The binder, an antibody Fv, covers a surface made mostly of loops on a bacterial protein, the peptidase S12 Pab87-related C-terminal domain-containing protein. That surface includes a pair of neighbouring phenylalanines, a loop bearing an arginine and a glutamate, and aliphatic side chains from the N-terminal segment and other loops. None of the designs here has been made or assayed, so all structures and outcomes are predictions.

Target: MGTLLGFDYSKPPASPAPASKNSAYLGRYTNDFFGEISVVEKEGGLAIIQGPKKMTFAMKHYDRDTFTYETEGENAVGRSGITFTIGPDGKATQVLVENLNVRGEGAFKRVPDQK

Starting design: VH: QVQLPESGPRLVKPSETLSLTCSVSGESISNFYAIWTWIRQHPGKGLEWIGNINGLGGAYYSPSLKTRLTISIDTSKNQFYLRLNSATAADTAVYYCARIIPVKDEETGLKVLKEVWGQGTTVTVSS VL: DIVMTQSPLSLPVTPGEPASISCRSSQSLVYSNGGSRLDWYLQKPGQSPQLLIYLASNRASGVPDRFSGSGSGTYFTLKISRVEAEDVGVYYCMQYLQKPYTFGQGTKVEIK

Folding the sequences together gives this model.
């Protein structure tokens, strides 16, 4: 499989490690190139929201802190990975969105929640 | 189909500002997944990446040019721009704009890159 | 800056025969999960560059299967299994692991 970012999600992992609680992943994430994306809870699962038109995609758990989503429309690139880096407090500090990482721009840092 | 003609003055005097426009047709420049880029080709030499911008105005610049360089976008005109201050003879080149977008190949199902380049515009920096 | 060095700089070829171009980077181009951020371009005479190969080994849309890319890390090869007259032009490798993205100096392929 020729993927832009190298991983083939068509096969399930043999023994998937469990995800963290949904609350670990929720929030806003930003980078200087793509701006802001969001991970939200929707219908008991997680969804990723991308772009100014708020394109919303259901996230499917794959293994530990990695999820996938199915890209859609004329810009579809198939199933893409979403991998979180978990910090010492058990909350994500970064998310890597594989289909946005074509030129190395797919890592987004978590925006602190308002206090 | 997507087309990317470059335009601007062919002759720029030293110390003046080099300004170019890339006019995009066949696609909205606001496409979230598209990367809009400027590249130049020096006479008798190879290609040099100048910088990238996306539809939201997020941009990266070549560090060697960053202090003189602005890349900007106007979504209402479907155009993006190159502005290079304090031009010198070293800035003489053919300037290209390009779009890079990842897509799924309908025949194979594989992720592929699609690139479209403009035809190039020659800018000479000379008195 | 990552320096990209191509060899040879000039490559006269006979139609029907294979051709090979190498590209060496001054540091590893491997990104997360093992992929190499290396593309190959062809600029035919009088034309803009066109993408041939991305991520070291993947052919771009519409590129004939006589073109193949291989390599990882710091050393990469573009091969043309049987050169055709339409394959003349200047071939460039480019890294996009880190900014500034940098090109090799080019390899001019021409029919001898």
């Amino acid at each position: 499989m020729g993927t832009l970012l190298g991983f083939d999600y068509s096969k399930p992992p043999a023994s998937p490690a469990p995800a963290s609680k949904n609350s670990a992943y929720l929030g806003r994430y930003t980078n200087d190139f793509f701006g802001e994306i969001s991970v939200v809870e929707k219908e008991g699962g997680l969804a990723i929201i991308q772009g100014p038109k708020k394109m919303t995609f259901a996230m499917k758990h794959y293994d530990r802190d990695t999820f996938t989503y199915e890209t859609e429309g004329e810009n579809a690139v198939g199933r893409s990975g979403i991998t979180f880096t978990i910090g010492p407090d058990g909350k994500a500090t970064q998310v890597l969105v594989e289909n946005l990482n074509v030129r190395g721009e797919g890592a987004f840092k978590r925006v602190p929640d308002q206090k | 189909q997507v087309q990317l003609p470059e335009s601007g003055p062919r002759l720029v005097k030293p110390s003046e500002t080099l300004s170019l426009t890339c006019s995009v047709s066949g696609e909205s420049i606001s496409n979230f997944y598209a990367i809009w880029t400027w590249i130049r080709q020096h006479p008798g030499k190879g290609l040099e990446w100048i910088g990238n911008i996306n539809g939201l105005g997020g941009a990266y610049y070549s560090p060697s040019l960053k202090t003189r360089l602005t890349i900007s976008i106007d979504t209402s005109k479907n155009q993006f721009y190159l502005r290079l201050n304090s031009a010198t003879a070293a800035d003489t080149a053919v300037y290209y704009c390009a779009r890079i977008i990842p897509v799924k190949d309908e025949e194979t199902g594989l992720k592929v890159l699609k690139e479209v380049w403009g035809q190039g515009t020659t800018v000479t920096v000379s008195s | 800056d990552i320096v990209m060095t191509q060899s040879p700089l000039s490559l006269p070829v006979t139609p029907g025969e294979p051709a090979s171009i190498s590209c060496r980077s001054s540091q590893s181009l491997v990104y997360s999960n093992g992929g190499s951020r290396l593309d190959w371009y062809l600029q035919k005479p009088g034309q803009s560059p066109q993408l041939l190969i991305y991520l070291a080994s993947n052919r771009a849309s519409g590129v004939p299967d006589r073109f193949s890319g291989s390599g990882s890390g710091t050393y990469f090869t573009l091969k043309i299994s049987r050169v055709e007259a339409e394959d003349v032009g200047v071939y460039y490798c480019m890294q996009y692991l880190q900014k500034p993205y940098t090109f090799g100096q080019g390899t001019k392929v021409e029919i001898k």

Residues are numbered sequentially along each chain, not by an antibody scheme. At the start, CDR-H1 and CDR-H2 gather around target Phe33 and Phe34, CDR-H3 reaches target Val77 and the N-terminus, and both chains meet target Arg103. Each trial makes a substitution in the reference, the best design so far, and is compared with it.

## Trial 1: heavy-chain Ile35Val

Heavy-chain Ile35, in CDR-H1, rests against target Phe33 and Arg103. With valine there, the prediction is about level, and the reference stays. Valine only grazes target Glu105, and light-chain Leu55 loses contact with target Leu4. The packing supplied by isoleucine's extra carbon appears to matter little.

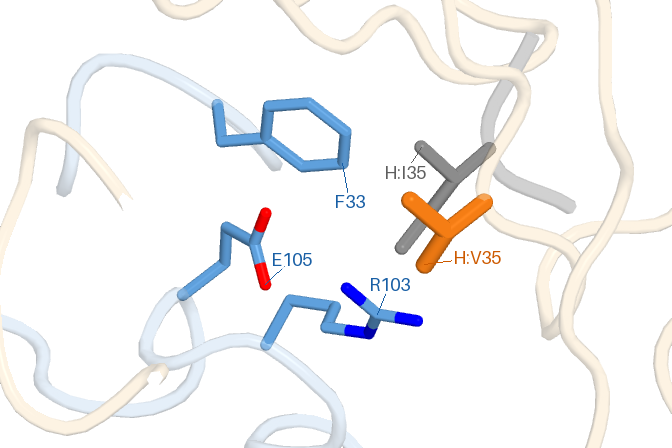
Heavy-chain Ile35Val, with the old side chain in gray, the new one in orange, and target Phe33, Arg103 and Glu105 in blue. Dashes in these pictures mark polar contacts in a single prediction; some don't hold up in repeat predictions, and the text doesn't count them.

## Trial 2: heavy-chain Phe32Asn

Asparagine replaces a CDR-H1 phenylalanine that sits among target Phe34, Gln50, Gly51, Met55 and Leu100. The variant is a poorer predicted binder and is dropped. The asparagine cannot be placed reliably, but a small polar amide is probably a poor substitute for a ring in this largely hydrophobic patch.

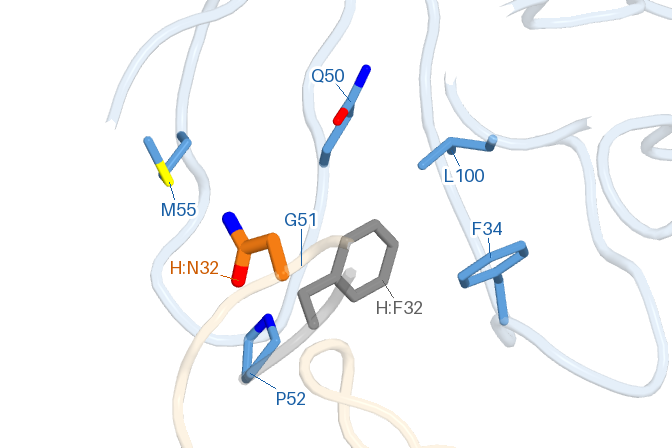
Heavy-chain Phe32Asn with target Phe34, Gln50, Gly51, Pro52, Met55 and Leu100.

## Trial 3: heavy-chain Leu110Trp

In CDR-H3, Leu110 touches target Met1 and Gly2. Tryptophan leaves predicted binding essentially unchanged, so leucine remains. The indole contacts only target Met1. A chain end is often mobile and may offer a larger side chain little to hold.

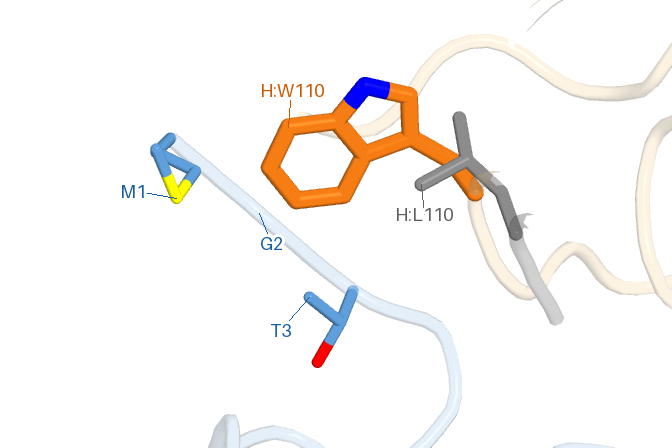
Heavy-chain Leu110Trp beside target Met1, Gly2 and Thr3.

## Trial 4: heavy-chain Asn54Tyr

Asn54 of CDR-H2 lies against target Phe33 and hydrogen-bonds to its backbone. Tyrosine comes out behind in the prediction and is not kept. Its placement is too uncertain to assign contacts. The ring may simply be too large for a position so close to the target's main chain.

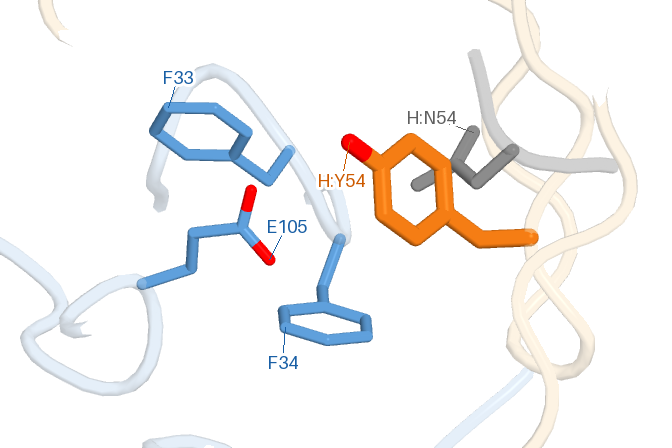
Heavy-chain Asn54Tyr with target Phe33, Phe34 and Glu105.

## Trial 5: heavy-chain Lys111Gln

Lys111, in CDR-H3, leans on target Val77. The glutamine variant is a better predicted binder and becomes the reference. Gln111 packs against target Leu4 and Val77 and hydrogen-bonds to the backbone of target Val77 and Arg79, while its own backbone bonds to that of Leu4. A neutral amide can both donate and accept hydrogen bonds, which probably suits this exposed main chain better than lysine's charged tip.

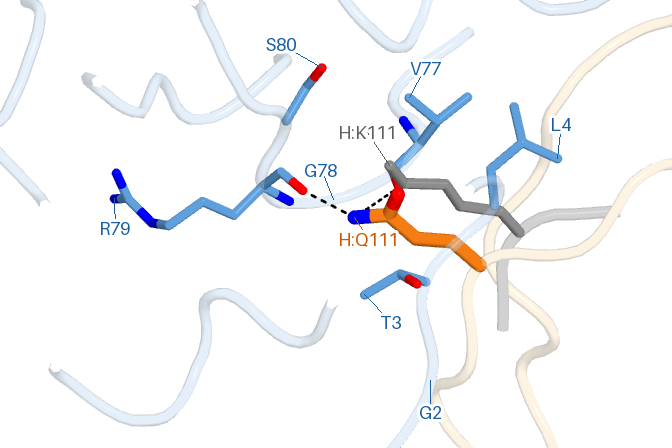
Heavy-chain Lys111Gln with target residues including Leu4, Val77, Gly78 and Arg79.

## Trial 6: heavy-chain Asn54Val

Valine takes the place of the CDR-H2 asparagine that bonds to the backbone of target Phe33. This is a poorer predicted binder, and the reference stands. Valine touches target Phe33 and Phe34 but makes no hydrogen bond. Heavy-chain Leu56 loses target Phe34, and heavy-chain Gln111 loses its bonds to target Leu4 and Val77, although heavy-chain Ile101 gains contact with target Asn75. Branching close to the backbone may crowd the site and shift the binder.

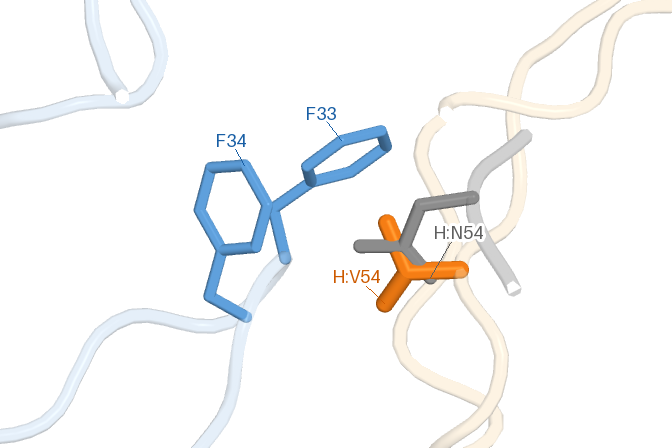
Heavy-chain Asn54Val beside target Phe33 and Phe34.

## Trial 7: heavy-chain Asn54Ser

The same asparagine, packed and hydrogen-bonded against target Phe33, now becomes serine. The design comes out ahead in the prediction, and Ser54 is carried forward. Serine keeps both the packing and the backbone bond, so the contacts alone do not explain the gain. A smaller side chain plausibly fits this close approach with less strain.

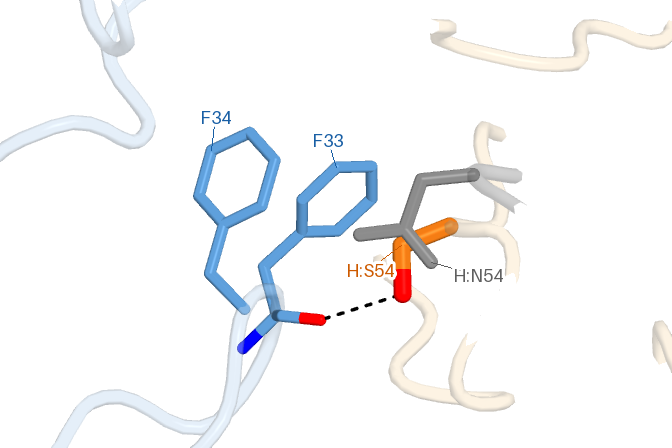
Heavy-chain Asn54Ser beside target Phe33 and Phe34.

## Trial 8: heavy-chain Val112Ile

Val112 of CDR-H3 only brushes target Leu4. Isoleucine makes no clear difference to the prediction and is not adopted. It has the same glancing contact, which suggests that the added carbon finds nothing on the target to bury.

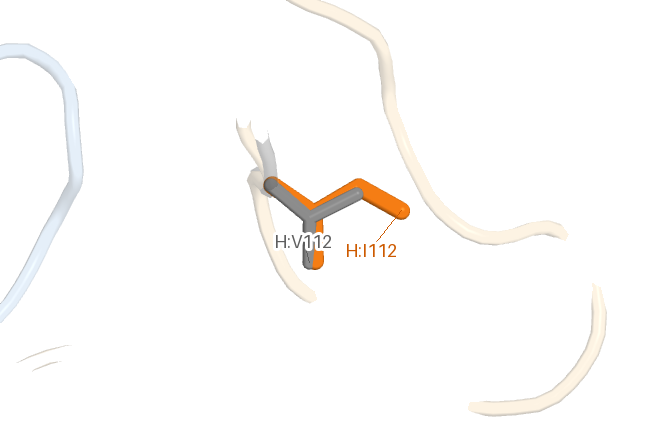
Heavy-chain Val112Ile, with no target residue near enough to be drawn.

## Trial 9: light-chain Tyr101Pro

Light-chain Tyr101, in CDR-L3, hydrogen-bonds to target Glu105 and to the backbone of target Arg103. Proline gives a poorer predicted binder, so tyrosine stays. Proline scarcely reaches Arg103, the salt bridge from light-chain Asp39 to that arginine disappears, and heavy-chain Tyr60 loses target Phe33 and Glu105. The tyrosine's reach and hydroxyl seem to help seat this charged loop, though proline may also distort CDR-L3.

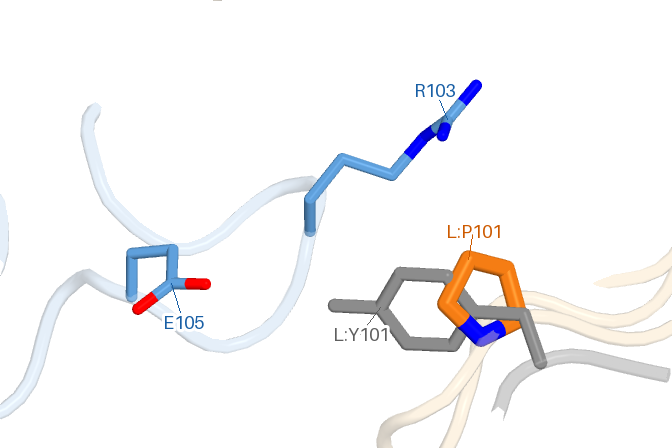
Light-chain Tyr101Pro with target Arg103 and Glu105.

## Trial 10: heavy-chain Gly58Ser

Gly58, in CDR-H2, is in marginal contact with target Asp32 and Phe33. Serine comes out ahead in the prediction and joins the reference. It hydrogen-bonds to the backbone of Asp32 and packs against Phe33, probably turning a small gap into a useful contact.

Other contacts shift too. Heavy-chain Tyr33 and Pro102 gain target Asn99, and heavy-chain Ile35 gains target Val102. Heavy-chain Lys104 stops packing against target Val77, as do heavy-chain Gln111 and Leu113 against target Leu4. The benefit may therefore not be wholly local.

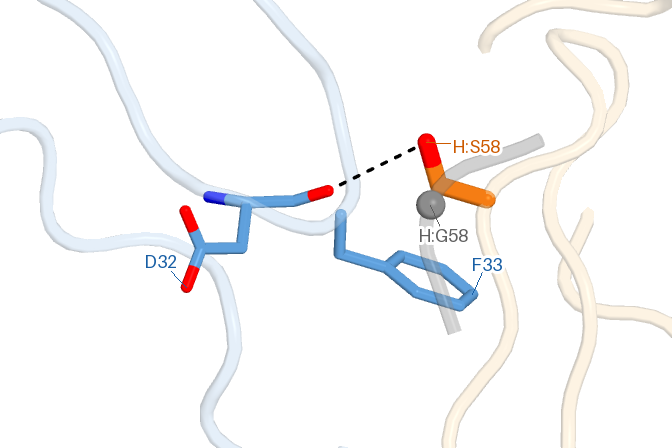
Heavy-chain Gly58Ser next to target Asp32 and Phe33.

## Trial 11: heavy-chain Leu56Ile

Leu56 of CDR-H2 lies on target Phe34 and Pro52. Its isomer isoleucine yields a better predicted binder, which is the new reference. It touches the same residues, while heavy-chain Ile35 loses target Val102. These contacts give no clear reason for the gain, though the different branching may match the nonpolar surface more closely.

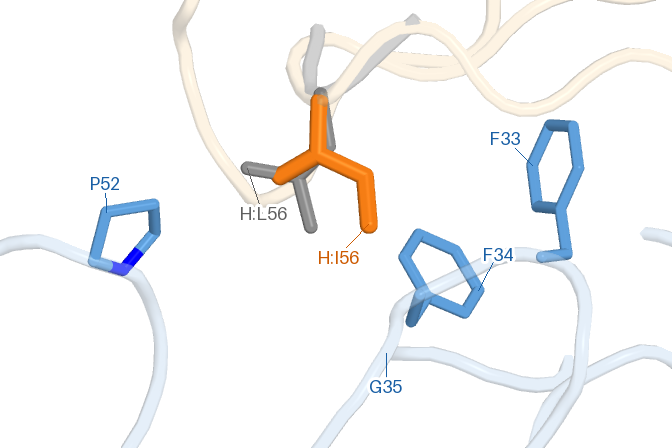
Heavy-chain Leu56Ile with target Phe33, Phe34, Gly35 and Pro52.

## Trial 12: heavy-chain Ile35Phe

Phenylalanine replaces the CDR-H1 isoleucine that contacts target Phe33 and Arg103. The variant falls far behind in the prediction and is discarded. The ring keeps those partners and adds target Phe34 and Glu105, but heavy-chain Tyr33, Tyr60 and Pro102 lose target Asn99, Glu105 and Leu5, respectively. Since valine is tolerated here, excess bulk is the likely problem: a side chain can touch more of the target while displacing its neighbours.

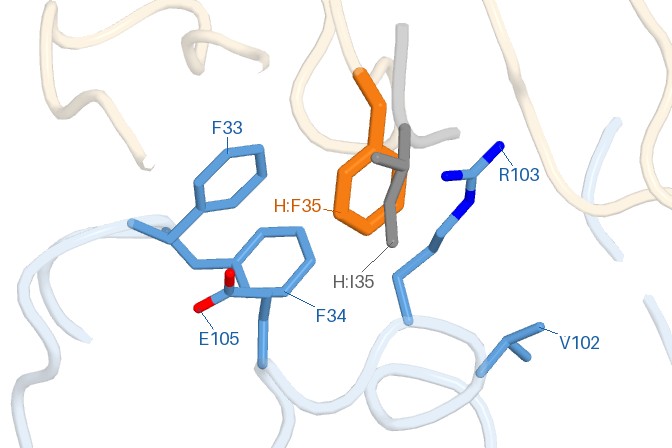
Heavy-chain Ile35Phe among target Phe33, Phe34, Val102, Arg103 and Glu105.

## Trial 13: heavy-chain Tyr60Gly

Tyr60, in CDR-H2, packs against target Phe33 and Glu105. With glycine, the design is a far poorer predicted binder, and the reference is unchanged. Glycine holds no consistent contact with the target. Heavy-chain Tyr33 loses its packing against target Gln50, heavy-chain Ile100 gains target Arg103, and target Leu5 passes from light-chain Tyr54 to Leu55. Removing the ring probably leaves part of target Phe33 uncovered and may loosen the binder's backbone.

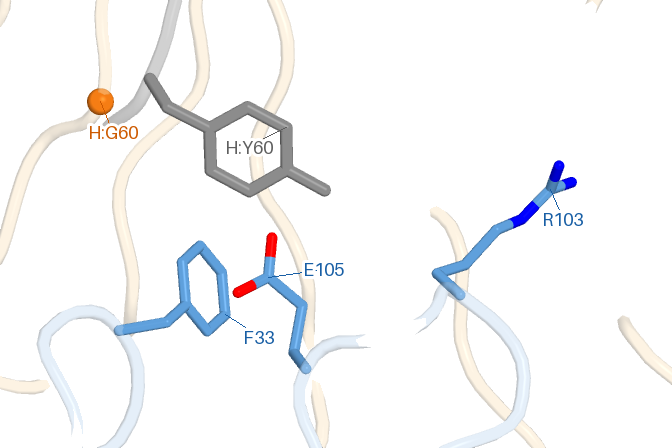
Heavy-chain Tyr60Gly with target Phe33, Arg103 and Glu105.

## Trial 14: heavy-chain Ser54Ala

Ser54 in CDR-H2 touches target Phe33 and bonds to its backbone. Alanine comes out about even in the prediction, and serine is retained. Alanine keeps the packing without the hydrogen bond, while heavy-chain Ser58 now bonds to the Phe33 backbone and heavy-chain Ile100 gains target Arg103. Across the variants at position 54, small size seems to matter more than the hydroxyl, perhaps partly because a neighbour can supply the bond.

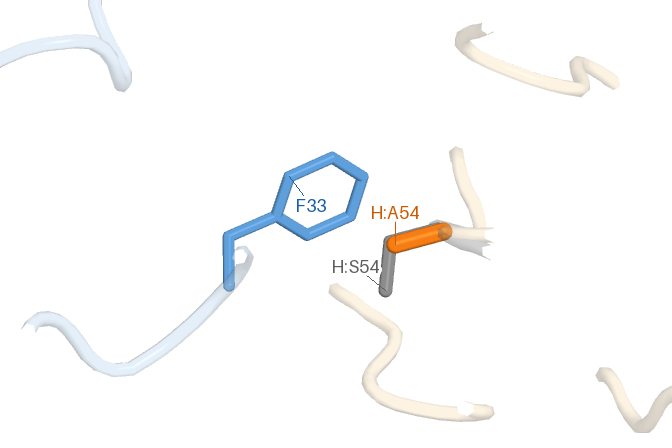
Heavy-chain Ser54Ala beside target Phe33.

## Trial 15: heavy-chain Tyr60Arg

Arginine replaces the CDR-H2 tyrosine lying against target Phe33 and Glu105. The prediction puts it behind the reference, and it is set aside. Arginine touches both residues and forms a salt bridge with Glu105, while heavy-chain Tyr33 loses its packing against target Gln50. The charge pair apparently does not make up for exchanging a rigid ring for a flexible side chain that is costly to desolvate.

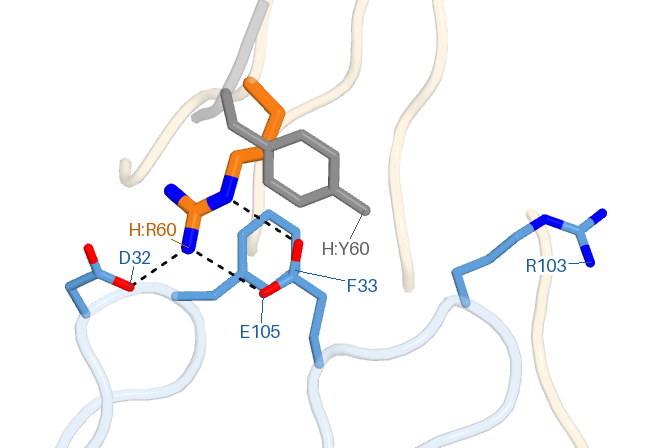
Heavy-chain Tyr60Arg with target Asp32, Phe33, Arg103 and Glu105.

## Trial 16: heavy-chain Tyr60Phe

This substitution removes the hydroxyl from the same tyrosine, beside target Phe33 and Glu105. Predicted binding is about the same, so the reference keeps tyrosine. Phenylalanine preserves both contacts and adds target Asp32, and heavy-chain Gln111 regains a bond to the backbone of target Val77. Taken with glycine and arginine, this points to the aromatic ring as the useful part.

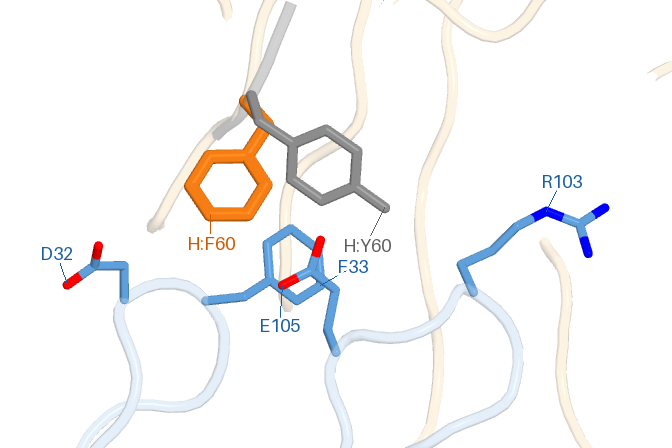
Heavy-chain Tyr60Phe with target Asp32, Phe33, Arg103 and Glu105.

## The final design

The best design overall is the reference from trial 11, carrying heavy-chain Asn54Ser, Leu56Ile, Gly58Ser and Lys111Gln. It is a far better predicted binder than the starting design, and its interface is modelled with confidence.

Final design: VH: QVQLPESGPRLVKPSETLSLTCSVSGESISNFYAIWTWIRQHPGKGLEWIGNISGIGSAYYSPSLKTRLTISIDTSKNQFYLRLNSATAADTAVYYCARIIPVKDEETGLQVLKEVWGQGTTVTVSS VL: DIVMTQSPLSLPVTPGEPASISCRSSQSLVYSNGGSRLDWYLQKPGQSPQLLIYLASNRASGVPDRFSGSGSGTYFTLKISRVEAEDVGVYYCMQYLQKPYTFGQGTKVEIK

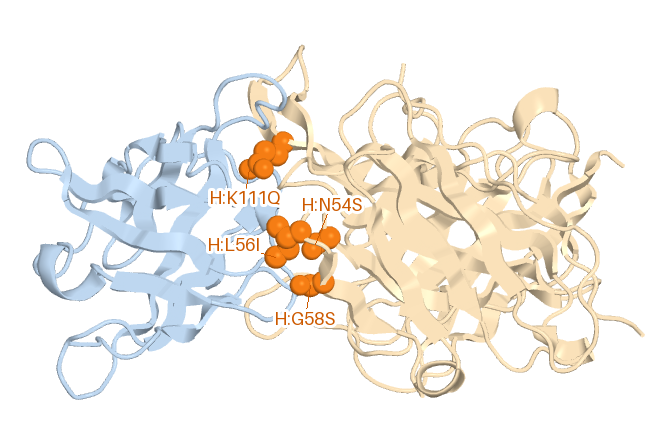
The whole final complex, with the target in pale blue, the binder in pale orange and the side chains that differ from the start as orange spheres.

## What this target wants from a binder

Around target Asp32, Phe33 and Phe34, the predictions favor a closely fitted CDR-H2. On the heavy chain, that means serine or alanine at 54, isoleucine over leucine at 56, a serine at 58 to reach the target backbone, and tyrosine or phenylalanine at 60. In CDR-H1 they favor keeping Phe32 in its hydrophobic patch and a modest aliphatic residue, isoleucine or valine, at 35.

Near target Val77 and Arg79, glutamine is preferred to lysine at heavy-chain 111, probably for its hydrogen bonds to the main chain. Target Arg103 is held in the final model by salt bridges from heavy-chain Glu115 and light-chain Asp39, neither of which is varied here, and by light-chain Tyr101, which the predictions favor over proline.

They also count against tyrosine or valine at heavy-chain 54, phenylalanine at 35, and the loss of the ring at 32 or 60, even when position 60 gains a salt bridge in return. The larger side chains tried at heavy-chain 110 and 112 bring no predicted benefit.